Mutating an antibody Fv against a Paenibacillus acetyltransferase

The target is a GNAT family N-acetyltransferase from an unclassified Paenibacillus: MVLCDDRPFAVESFASADTSILIGAEVDNQLIGFMSVRGGSVRRNHHNAYIVIGILRQYQGKGIGAGLFREMDVWARNTEIVRLELTVMTHNEPAVALYIKNGFEIEGTKRKSLVIDSKWVDEYYMSKILKKEKRTEDQILI

The starting antibody Fv is: VH: EVQLQESGPSLVKPSQTLSLTCSVTGDSMTNGSWSWIRKFPGNKLEYMGYIFDDGDTQYHPSLKSRISITRDTSKNQYYLQLNSVTTEDTATYYCASFLPYVWGAGTTVTVSS VL: DIVLTQSPATLSVTPGDSVSLSCRASQSVFDALHWYQQKSHESPRLLIKYASQLDSGIPSRFSGSGSGTDFTLSINSVETEDFGMYFCQQIKKTPYTFGGGTKLEIK

Modelled complex:
């Protein structure tokens, strides 16, 4: 169970993975946002985790997303996660701004990956590389 | 649909504070994030900083000690303050959307005695 | 900071010519690069998003190509309204830097 800075709240945890977590945000006893982090299940991708975030529309722009990311960052420092990644629709400017503000960088455009209202929609691949404690000039060996 | 317009003084003396206003029309500014960008003589463009939809800011590291970006959501305006200006701050200043698809008209500010 | 180097600094052409403008990044920006046009006494206008996506309302004589570190803006059959400054911008990593610009002028 992980508590959000804004308000304490428990939703659900993934019991089987040391690199996976679900973080919930609550305002006035209402769940208003969440972040799902799912780490890789094999040695070659255990350092990598995929993020899904959702915040109720009326609570956007109020720092909830920044709070979820802060809690995720604190948790992730105690894991083997080095890379966080997500995809986001290119026209979803509020979400893109939230990710950039929280240290994510654009790594490419996933062209025509969705159809919404009979129109093609592009997505961004975005990632954040976490700084870990100093290592003795090594590389990760596969 | 979204439009941006800068306003403020065209002349500022060295060591003073440059203060500019950006008026946003066509949408609520809390539906987006906004930036200040400047163009120096010689056509060099430099982003200065951003104000996000939740009010947080990020500044160019070279300006961090002298810049402030604030907003007033009731007026749908955001502001630039640049302290301790020198002649090297002479530029055309633009407000713009965050990933700057939409730019204001720009306002030229000269820093001179 | 990611440095963007545009070349040439100035390009003198006759209307009807086809031209290519270069932008080179100091490190890979993938396809996270925009192109802008700025005419005298006007604000910048977005032309190309993400290296190759033409913005709405931009004439099809403009096109963009490239990825990684080397990018090209092409204008097929330059028109008199196309003269002005052209800038590239990377949006991969803050601070979002701009190239030094290419001036397209009439010969």
């Amino acid at each position: 169970m992980v508590l959000c800075d804004d308000r304490p709240f428990a939703v659900e945890s993934f019991a089987s993975a040391d690199t996976s977590i679900l973080i919930g945000a609550e305002v006035d006893n209402q769940l208003i946002g969440f972040m799902s982090v799912r780490g890789g299940s094999v040695r070659r991708n255990h350092h990598n985790a995929y993020i899904v975030i959702g915040i109720l529309r009326q609570y956007q722009g109020k720092g909830i997303g920044a709070g979820l990311f802060r809690e995720m960052d604190v948790w992730a420092r105690n894991t083997e996660i080095v890379r966080l990644e997500l995809t986001v629709m290119t026209h979803n400017e509020p979400a893109v701004a939230l990710y950039i503000k929280n240290g994510f960088e654009i790594e490419g455009t996933k062209r025509k990956s969705l159809v919404i209202d009979s129109k093609w929609v592009d997505e961004y691949y975005m990632s954040k590389i976490l700084k870990k404690e100093k290592r003795t000039e090594d590389q990760i060996l596969i | 649909e979204v439009q941006l317009q800068e306003s403020g003084p065209s002349l500022v003396k060295p060591s003073q504070t440059l203060s500019l206003t950006c008026s946003v029309t066509g949408d609520s500014m809390t539906n987006g994030s906004w930036s200040w960008i400047r163009k120096f003589p010689g056509n060099k463009l430099e982003y200065m900083g951003y104000i996000f939809d939740d009010g947080d800011t990020q500044y160019h590291p070279s300006l961090k000690s002298r810049i402030s970006i604030t907003r007033d959501t009731s007026k749908n305006q955001y502001y630039l303050q640049l302290n301790s200006v020198t002649t090297e701050d002479t530029a055309t200043y633009y407000c713009a959307s965050f990933l700057p698809y939409v730019w204001g008209a720009g306002t030229t500010v000269t820093v001179s005695s | 900071d990611i440095v963007l180097t545009q070349s040439p600094a100035t390009l003198s052409v006759t209307p009807g010519d086809s031209v290519s403008l270069s932008c080179r990044a100091s490190q890979s920006v993938f396809d996270a690069l925009h192109w802008y046009q700025q005419k005298s006494h006007e604000s910048p206008r977005l032309l190309i998003k993400y290296a190759s996506q033409l913005d709405s309302g931009i004439p099809s004589r403009f096109s963009g190509s490239g990825s990684g570190t080397d990018f090209t803006l092409s204008i097929n059959s330059v028109e008199t309204e196309d003269f002005g400054m052209y800038f590239c911008q990377q949006i991969k990593k803050t601070p979002y830097t701009f190239g030094g610009g290419t001036k397209l002028e009439i010969k």

Every structure and outcome here comes from computation, and none has been confirmed by experiment.

Suppose the starting design, our first reference, acquires H:Asp54→Tyr and L:Phe30→Pro (H: and L: mark the heavy and light chains, each numbered sequentially; target residues have no prefix). Which way would binding move? Downward, the prediction says. The mutations sit in CDR-H2 and CDR-L1, but neither design can be placed reliably on the target, so contacts offer no explanation.

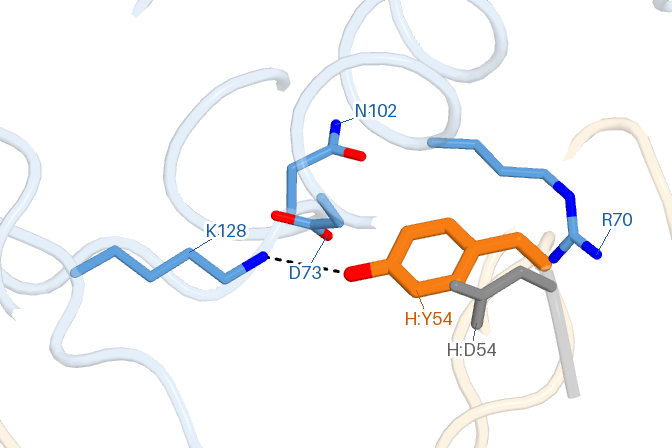
H:Asp54→Tyr near Arg70, Asp73 and Asn102, with the old binder laid onto the new pose, the old side chain gray, the new one orange and target residues blue. Each close-up shows one of several predicted models, with close polar atoms joined by dashes; the text follows the consensus of the predictions, so the two can differ.

Is H:Phe98→Trp with H:Leu99→Glu favourable or unfavourable for binding? Unfavourable, as computed. The pair adds bulk and charge to CDR-H3, but the binding arrangement remains uncertain, and so does the cause. The reference stays.

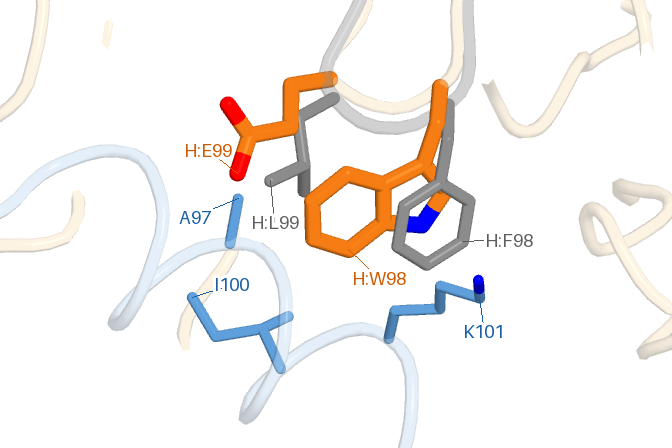
H:Phe98→Trp and H:Leu99→Glu near Ala97, Ile100 and Lys101, with the old binder laid onto the new pose.

Is H:Gly32→Asn harmful or helpful to the complex? Helpful, by prediction. A credible pose now emerges, with this CDR-H1 asparagine resting against Pro94 in a target helix. Replacing glycine may both supply a contact surface and restrain the loop. This candidate becomes the reference.

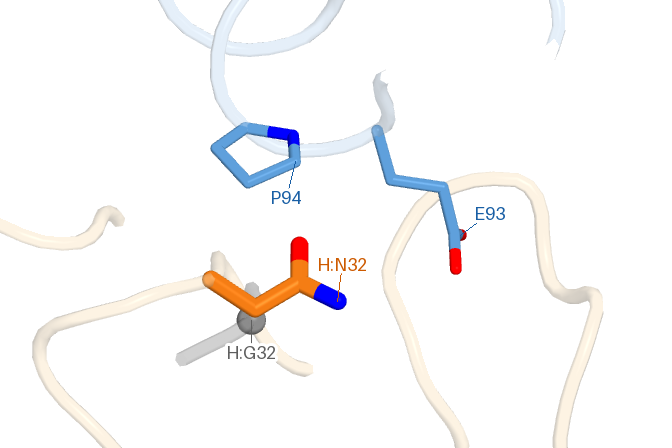
H:Gly32→Asn beside Glu93 and Pro94.

Does a candidate with H:Thr30→Ser, H:Asp54→Asn and L:Asp31→Glu bind more tightly than the reference? No, it is predicted to bind far less tightly, and its pose is unresolved. In the reference, H:Thr30 only grazes Gly61, but H:Asp54 forms a salt bridge with Lys101, and L:Asp31 lies against Gly108 while hydrogen bonding to the backbone and side chain of Thr109. Removing one charge or lengthening the other side chain could each be costly.

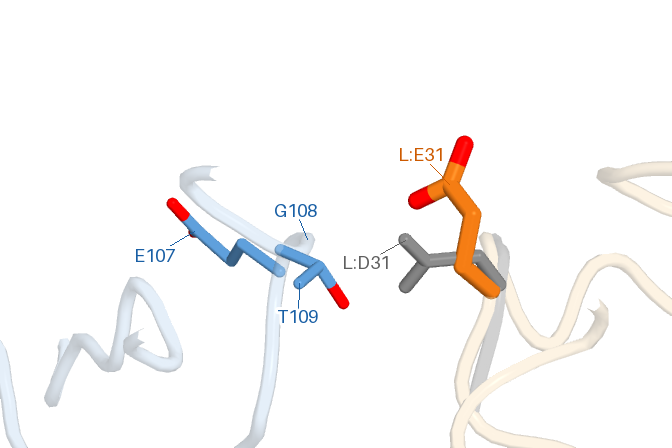
L:Asp31→Glu near Gly108 and Thr109, with the candidate laid onto the earlier pose.

Which word fits binding after H:Thr30→Ser and H:Asn32→Ile, stronger or weaker? Weaker, in the model, and again without a dependable pose. Branched, nonpolar isoleucine may suit the spot beside Pro94 less well than asparagine, though the serine could share the blame.

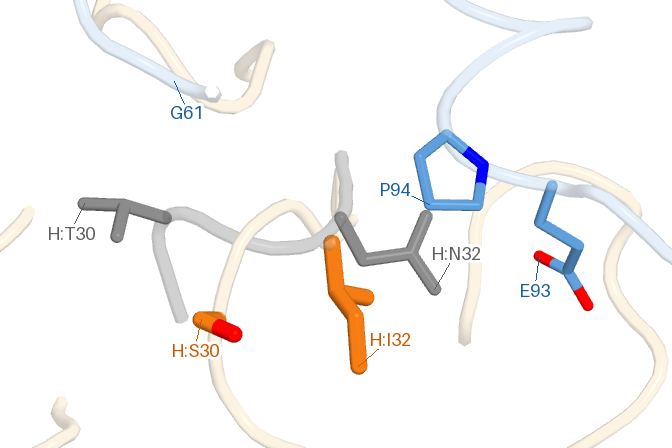
H:Asn32→Ile and H:Thr30→Ser with Gly61, Glu93 and Pro94.

If the reference acquires H:Tyr101→Asn, where would binding go? Downward, we expect. This CDR-H3 tyrosine hydrogen bonds to the backbone of Thr90 and leans on His91 and Glu93. The shorter asparagine probably cannot span the same distance, and the candidate finds no clear placement.

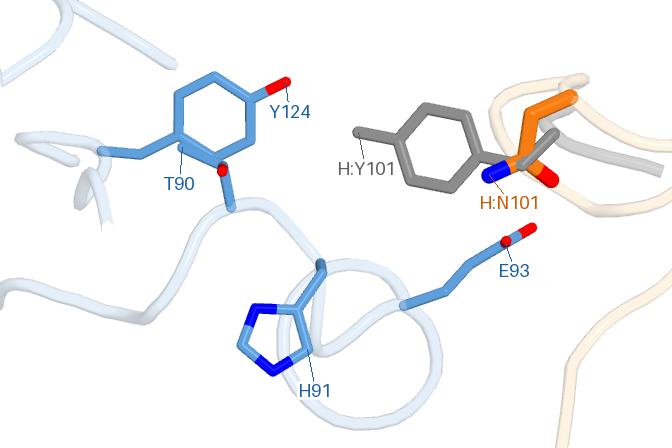
H:Tyr101→Asn among Thr90, His91, Glu93 and Tyr124.

Would you call H:Asp53→Gly favourable or unfavourable? Strongly unfavourable for predicted binding, with the pose no longer defined. The aspartate sits against Gly61, a modest contact that hardly explains so large a loss. Glycine may also loosen CDR-H2, which presents H:Asp54 to Lys101.

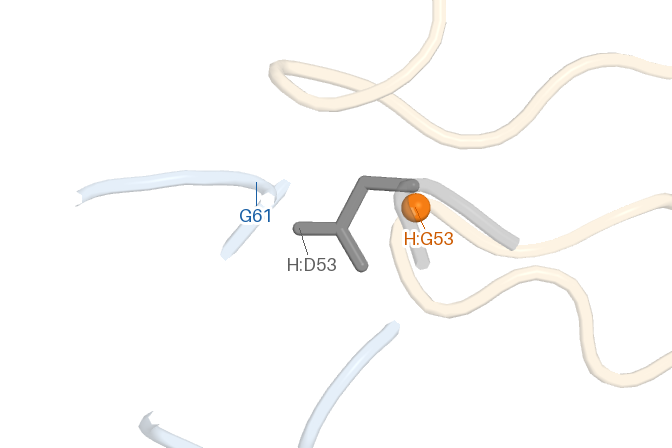
H:Asp53→Gly near Gly61, with the candidate laid onto the earlier pose.

Do H:Leu99→Lys and L:Thr94→Ser harm or help the complex? They harm the modelled complex badly. H:Leu99 lies against Glu93 and hydrogen bonds to it through its own backbone, whereas L:Thr94 merely brushes Ile100. Lysine near glutamate sounds attractive, yet no reliable pose results, perhaps because the site needs leucine's nonpolar bulk.

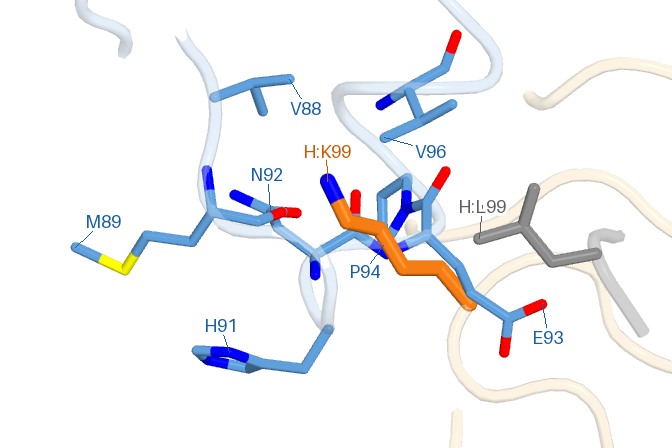
H:Leu99→Lys near Glu93, Pro94 and Val96, with the candidate laid onto the earlier pose.

With H:Ser97→Arg, L:Phe30→Ser and L:Asp31→Glu, does the antibody hold on more tightly? No, much less tightly by prediction, and its placement is uncertain. The mutations put at risk the hydrogen bond from H:Ser97 to Glu93, the ring of L:Phe30 against Glu107, and the fit of L:Asp31 at Thr109. We cannot separate their effects.

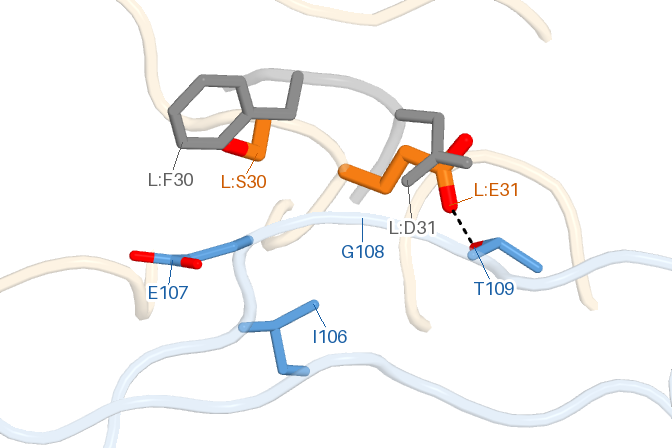
L:Asp31→Glu and L:Phe30→Ser along Ile106, Glu107, Gly108 and Thr109.

Is binding stronger or weaker with H:Thr30→Glu, H:Asp56→Trp and H:Tyr101→Asn? Far weaker, as computed, with no settled pose. H:Asp56 is another salt-bridge partner of Lys101, a role tryptophan cannot fill. The drop exceeds that for H:Tyr101→Asn alone, suggesting that at least one of the other mutations adds harm.

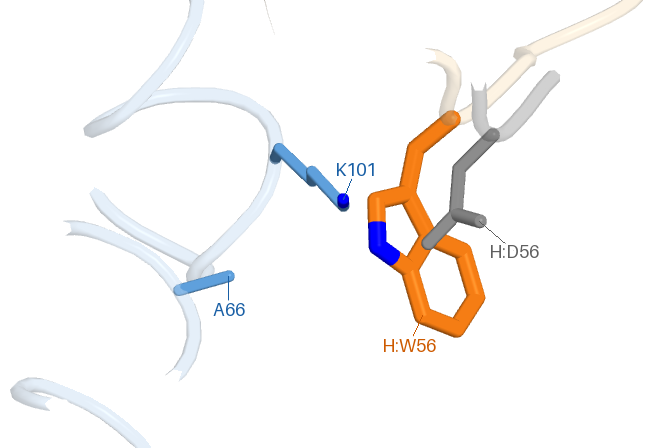
H:Asp56→Trp near Ala66 and Lys101, with the candidate laid onto the earlier pose.

Imagine H:Asp54→Ile on its own: which direction does binding take? Sharply downward, in the prediction. Isoleucine cannot pair with the charge of Lys101, and the pose becomes unreliable. This isolated mutation supports the inference that the salt bridge matters. The reference still carries only H:Gly32→Asn.

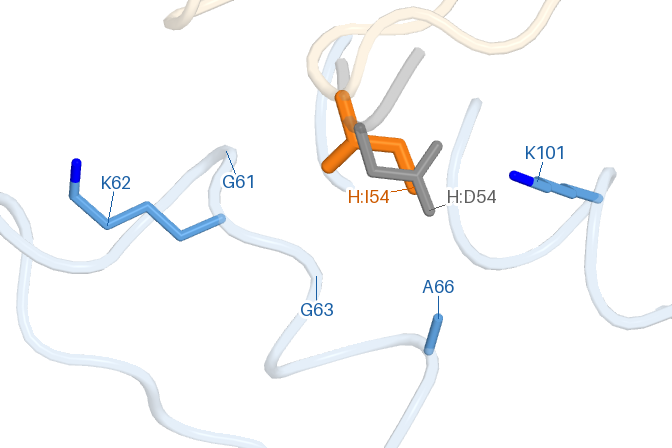
H:Asp54→Ile with Gly61, Gly63, Ala66 and Lys101.

Are L:Phe30→Tyr and L:Ser52→Asp favourable or unfavourable together? Favourable for modelled binding, and both are kept. Tyrosine rests on Glu107 as phenylalanine did. In CDR-L2, the serine scarcely reached Arg111, whereas aspartate forms a salt bridge with it. L:Asp31 now pairs with Arg111 too, and L:Tyr50 gains a hydrogen bond to Thr90 and a backbone hydrogen bond to Arg111. The added charge is a plausible cause, though it is not tested alone.

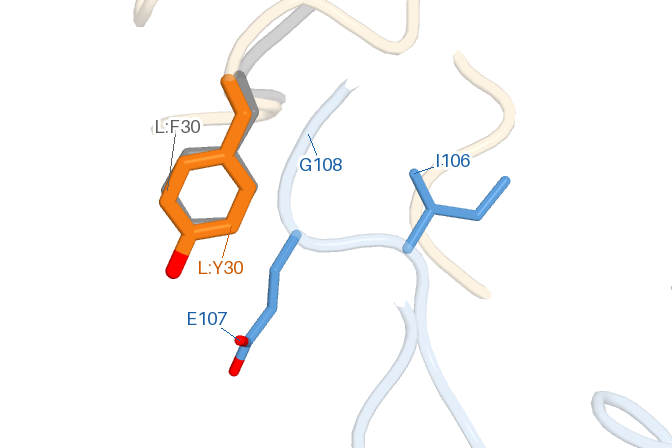
L:Phe30→Tyr beside Ile106, Glu107 and Gly108.

Is L:Tyr96→Phe harmful or helpful? Helpful, the computation says, and it joins the reference. The CDR-L3 tyrosine hardly met Ile100, while phenylalanine packs against it; elsewhere, H:Tyr101 settles against His91. Shedding the hydroxyl probably lets the ring sit more comfortably beside a hydrophobic side chain.

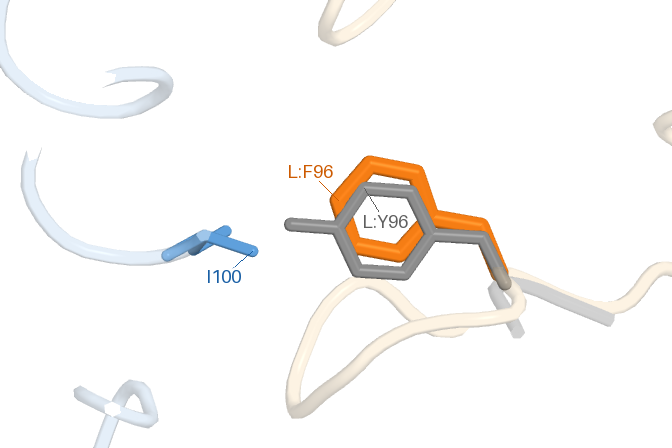
L:Tyr96→Phe beside Ile100.

Does the candidate with L:Asp31→Glu and L:Tyr50→Phe bind more tightly than the reference? No, far less tightly in the model. Glutamate only skims Gly108, Thr109 and Arg111, giving up the aspartate's hydrogen bonds and salt bridge. Phenylalanine still touches Thr90 and Tyr124 but lacks the tyrosine's hydrogen bonds to Thr90, Asp122 and Arg111. H:Tyr101 also loses a hydrogen bond to Tyr124, and new packing of L:Tyr30 on Ile106 does not compensate. This polar patch appears to demand precisely placed groups.

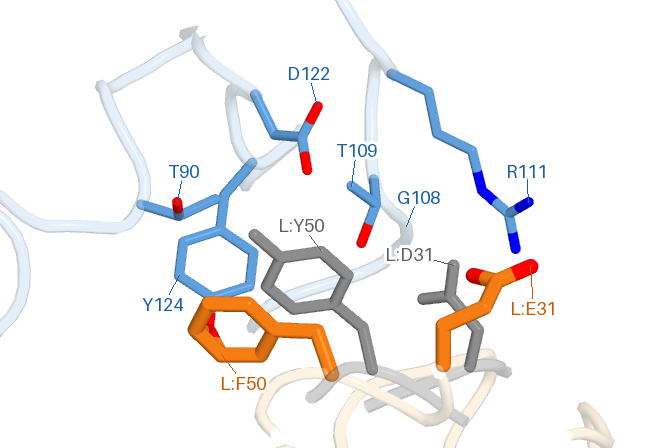
L:Tyr50→Phe and L:Asp31→Glu with Thr90, Thr109, Arg111, Asp122 and Tyr124.

Take H:Phe52→Tyr, H:Tyr101→Asp and L:Asp52→Asn: stronger or weaker? Predicted binding is much weaker, so the reference stands. H:Tyr52 keeps the contact with Lys101 but loses Ala97, and L:Asn52 lets go of Arg111. H:Asp101 puts a negative charge close to Glu93. Repulsion there could explain why H:Ser97 and H:Leu99 lose their hydrogen bonds to Glu93 and H:Asn32 leaves Pro94.

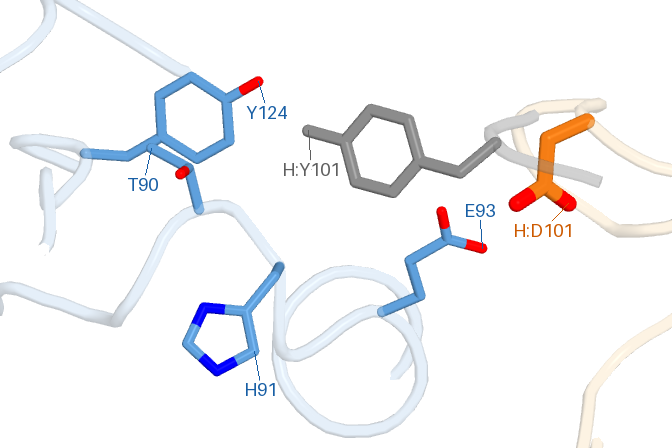
H:Tyr101→Asp among Thr90, His91, Glu93 and Tyr124.

Were the reference to gain L:Ala32→Val and L:Lys93→Gly, how would binding move? Upward, by prediction, and both carry forward. Alanine touched only Ile106, while valine also reaches Gly108 and Tyr124. Glycine gives up most of the lysine's contact with Glu105. Better filling against the target's strands may outweigh that loss, or glycine may itself ease CDR-L3 into place.

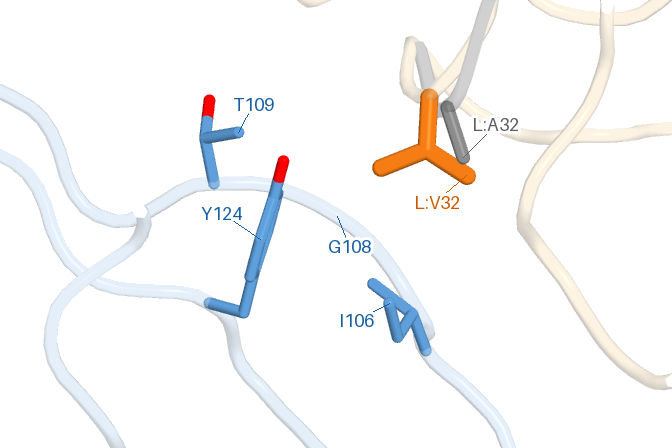
L:Ala32→Val with Ile106, Gly108, Thr109 and Tyr124.

Is the combination of H:Pro100→Ala, H:Tyr101→Asn and L:Gln53→Glu favourable or unfavourable? Favourable, as computed, and all three are kept. L:Glu53 turns a glancing contact with Arg111 into a salt bridge, despite lying near the like-charged Asp122. H:Asn101 trades hydrogen bonds to Thr90 and Tyr124 for one to Glu93, which H:Ala100, like the proline, hardly touches. L:His34 gains a hydrogen bond to Tyr124, while H:Asn32 loses its hold on Glu93 and Pro94 and L:Asp31 its packing on Thr109. Since H:Tyr101→Asn hurt on its own earlier, either its surroundings now suit it or its companions cover the cost.

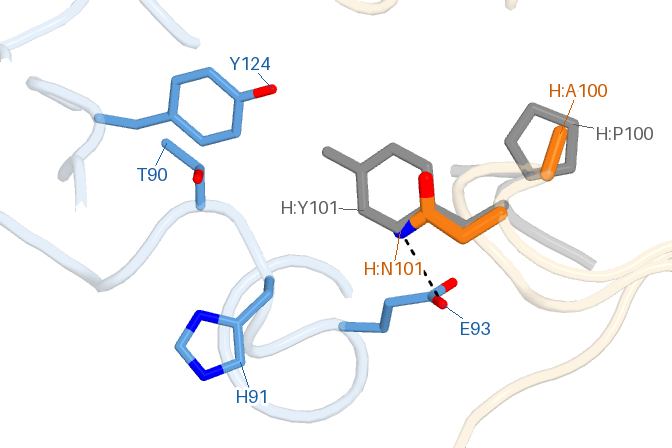
H:Tyr101→Asn and H:Pro100→Ala with Thr90, His91, Glu93 and Tyr124.

That candidate is the best overall, with a confidently modelled interface and far better predicted binding than the start: VH: EVQLQESGPSLVKPSQTLSLTCSVTGDSMTNNSWSWIRKFPGNKLEYMGYIFDDGDTQYHPSLKSRISITRDTSKNQYYLQLNSVTTEDTATYYCASFLANVWGAGTTVTVSS VL: DIVLTQSPATLSVTPGDSVSLSCRASQSVYDVLHWYQQKSHESPRLLIKYADELDSGIPSRFSGSGSGTDFTLSINSVETEDFGMYFCQQIKGTPFTFGGGTKLEIK

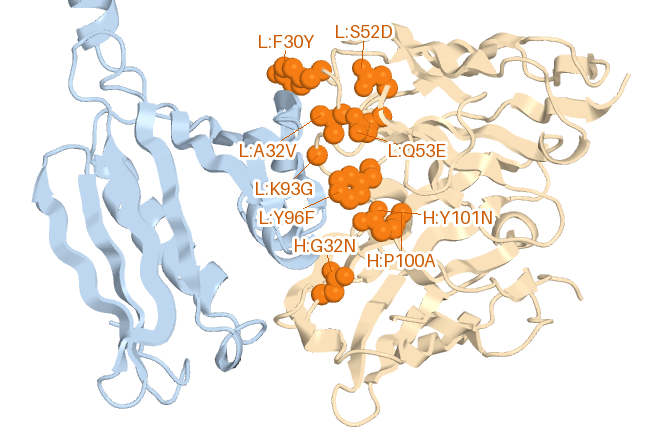
The whole final complex, with the target pale blue, the binder pale orange and side chains that differ from the start as orange spheres.

So what does this target want from a binder? The predictions favour acidic side chains around two of its basic residues: H:Asp54 and H:Asp56 at Lys101, and L:Asp31, L:Asp52 and L:Glu53 at Arg111. At Glu93 they favour neutral hydrogen-bond partners, namely H:Ser97, the backbone of H:Phe98 and H:Leu99 and, in the final setting, H:Asn101. H:Asn32 helps a pose emerge, although its direct contact does not last.

They also favour nonpolar side chains on the helix bearing Val96, Ala97 and Ile100, supplied by H:Phe52, H:Phe98, H:Leu99 and L:Phe96, with L:Val32 and L:Ile91 covering Ile106. An aromatic hydroxyl seems worthwhile where it has partners, as L:Tyr50 has in Thr90 and Asp122, and better omitted beside Ile100.

The predictions argue against isoleucine in place of H:Asp54 and glycine in place of H:Asp53. Less directly, because these mutations came with others, they also argue against lengthening L:Asp31 to glutamate, putting either charge in place of H:Leu99, and bringing an acid close to Glu93.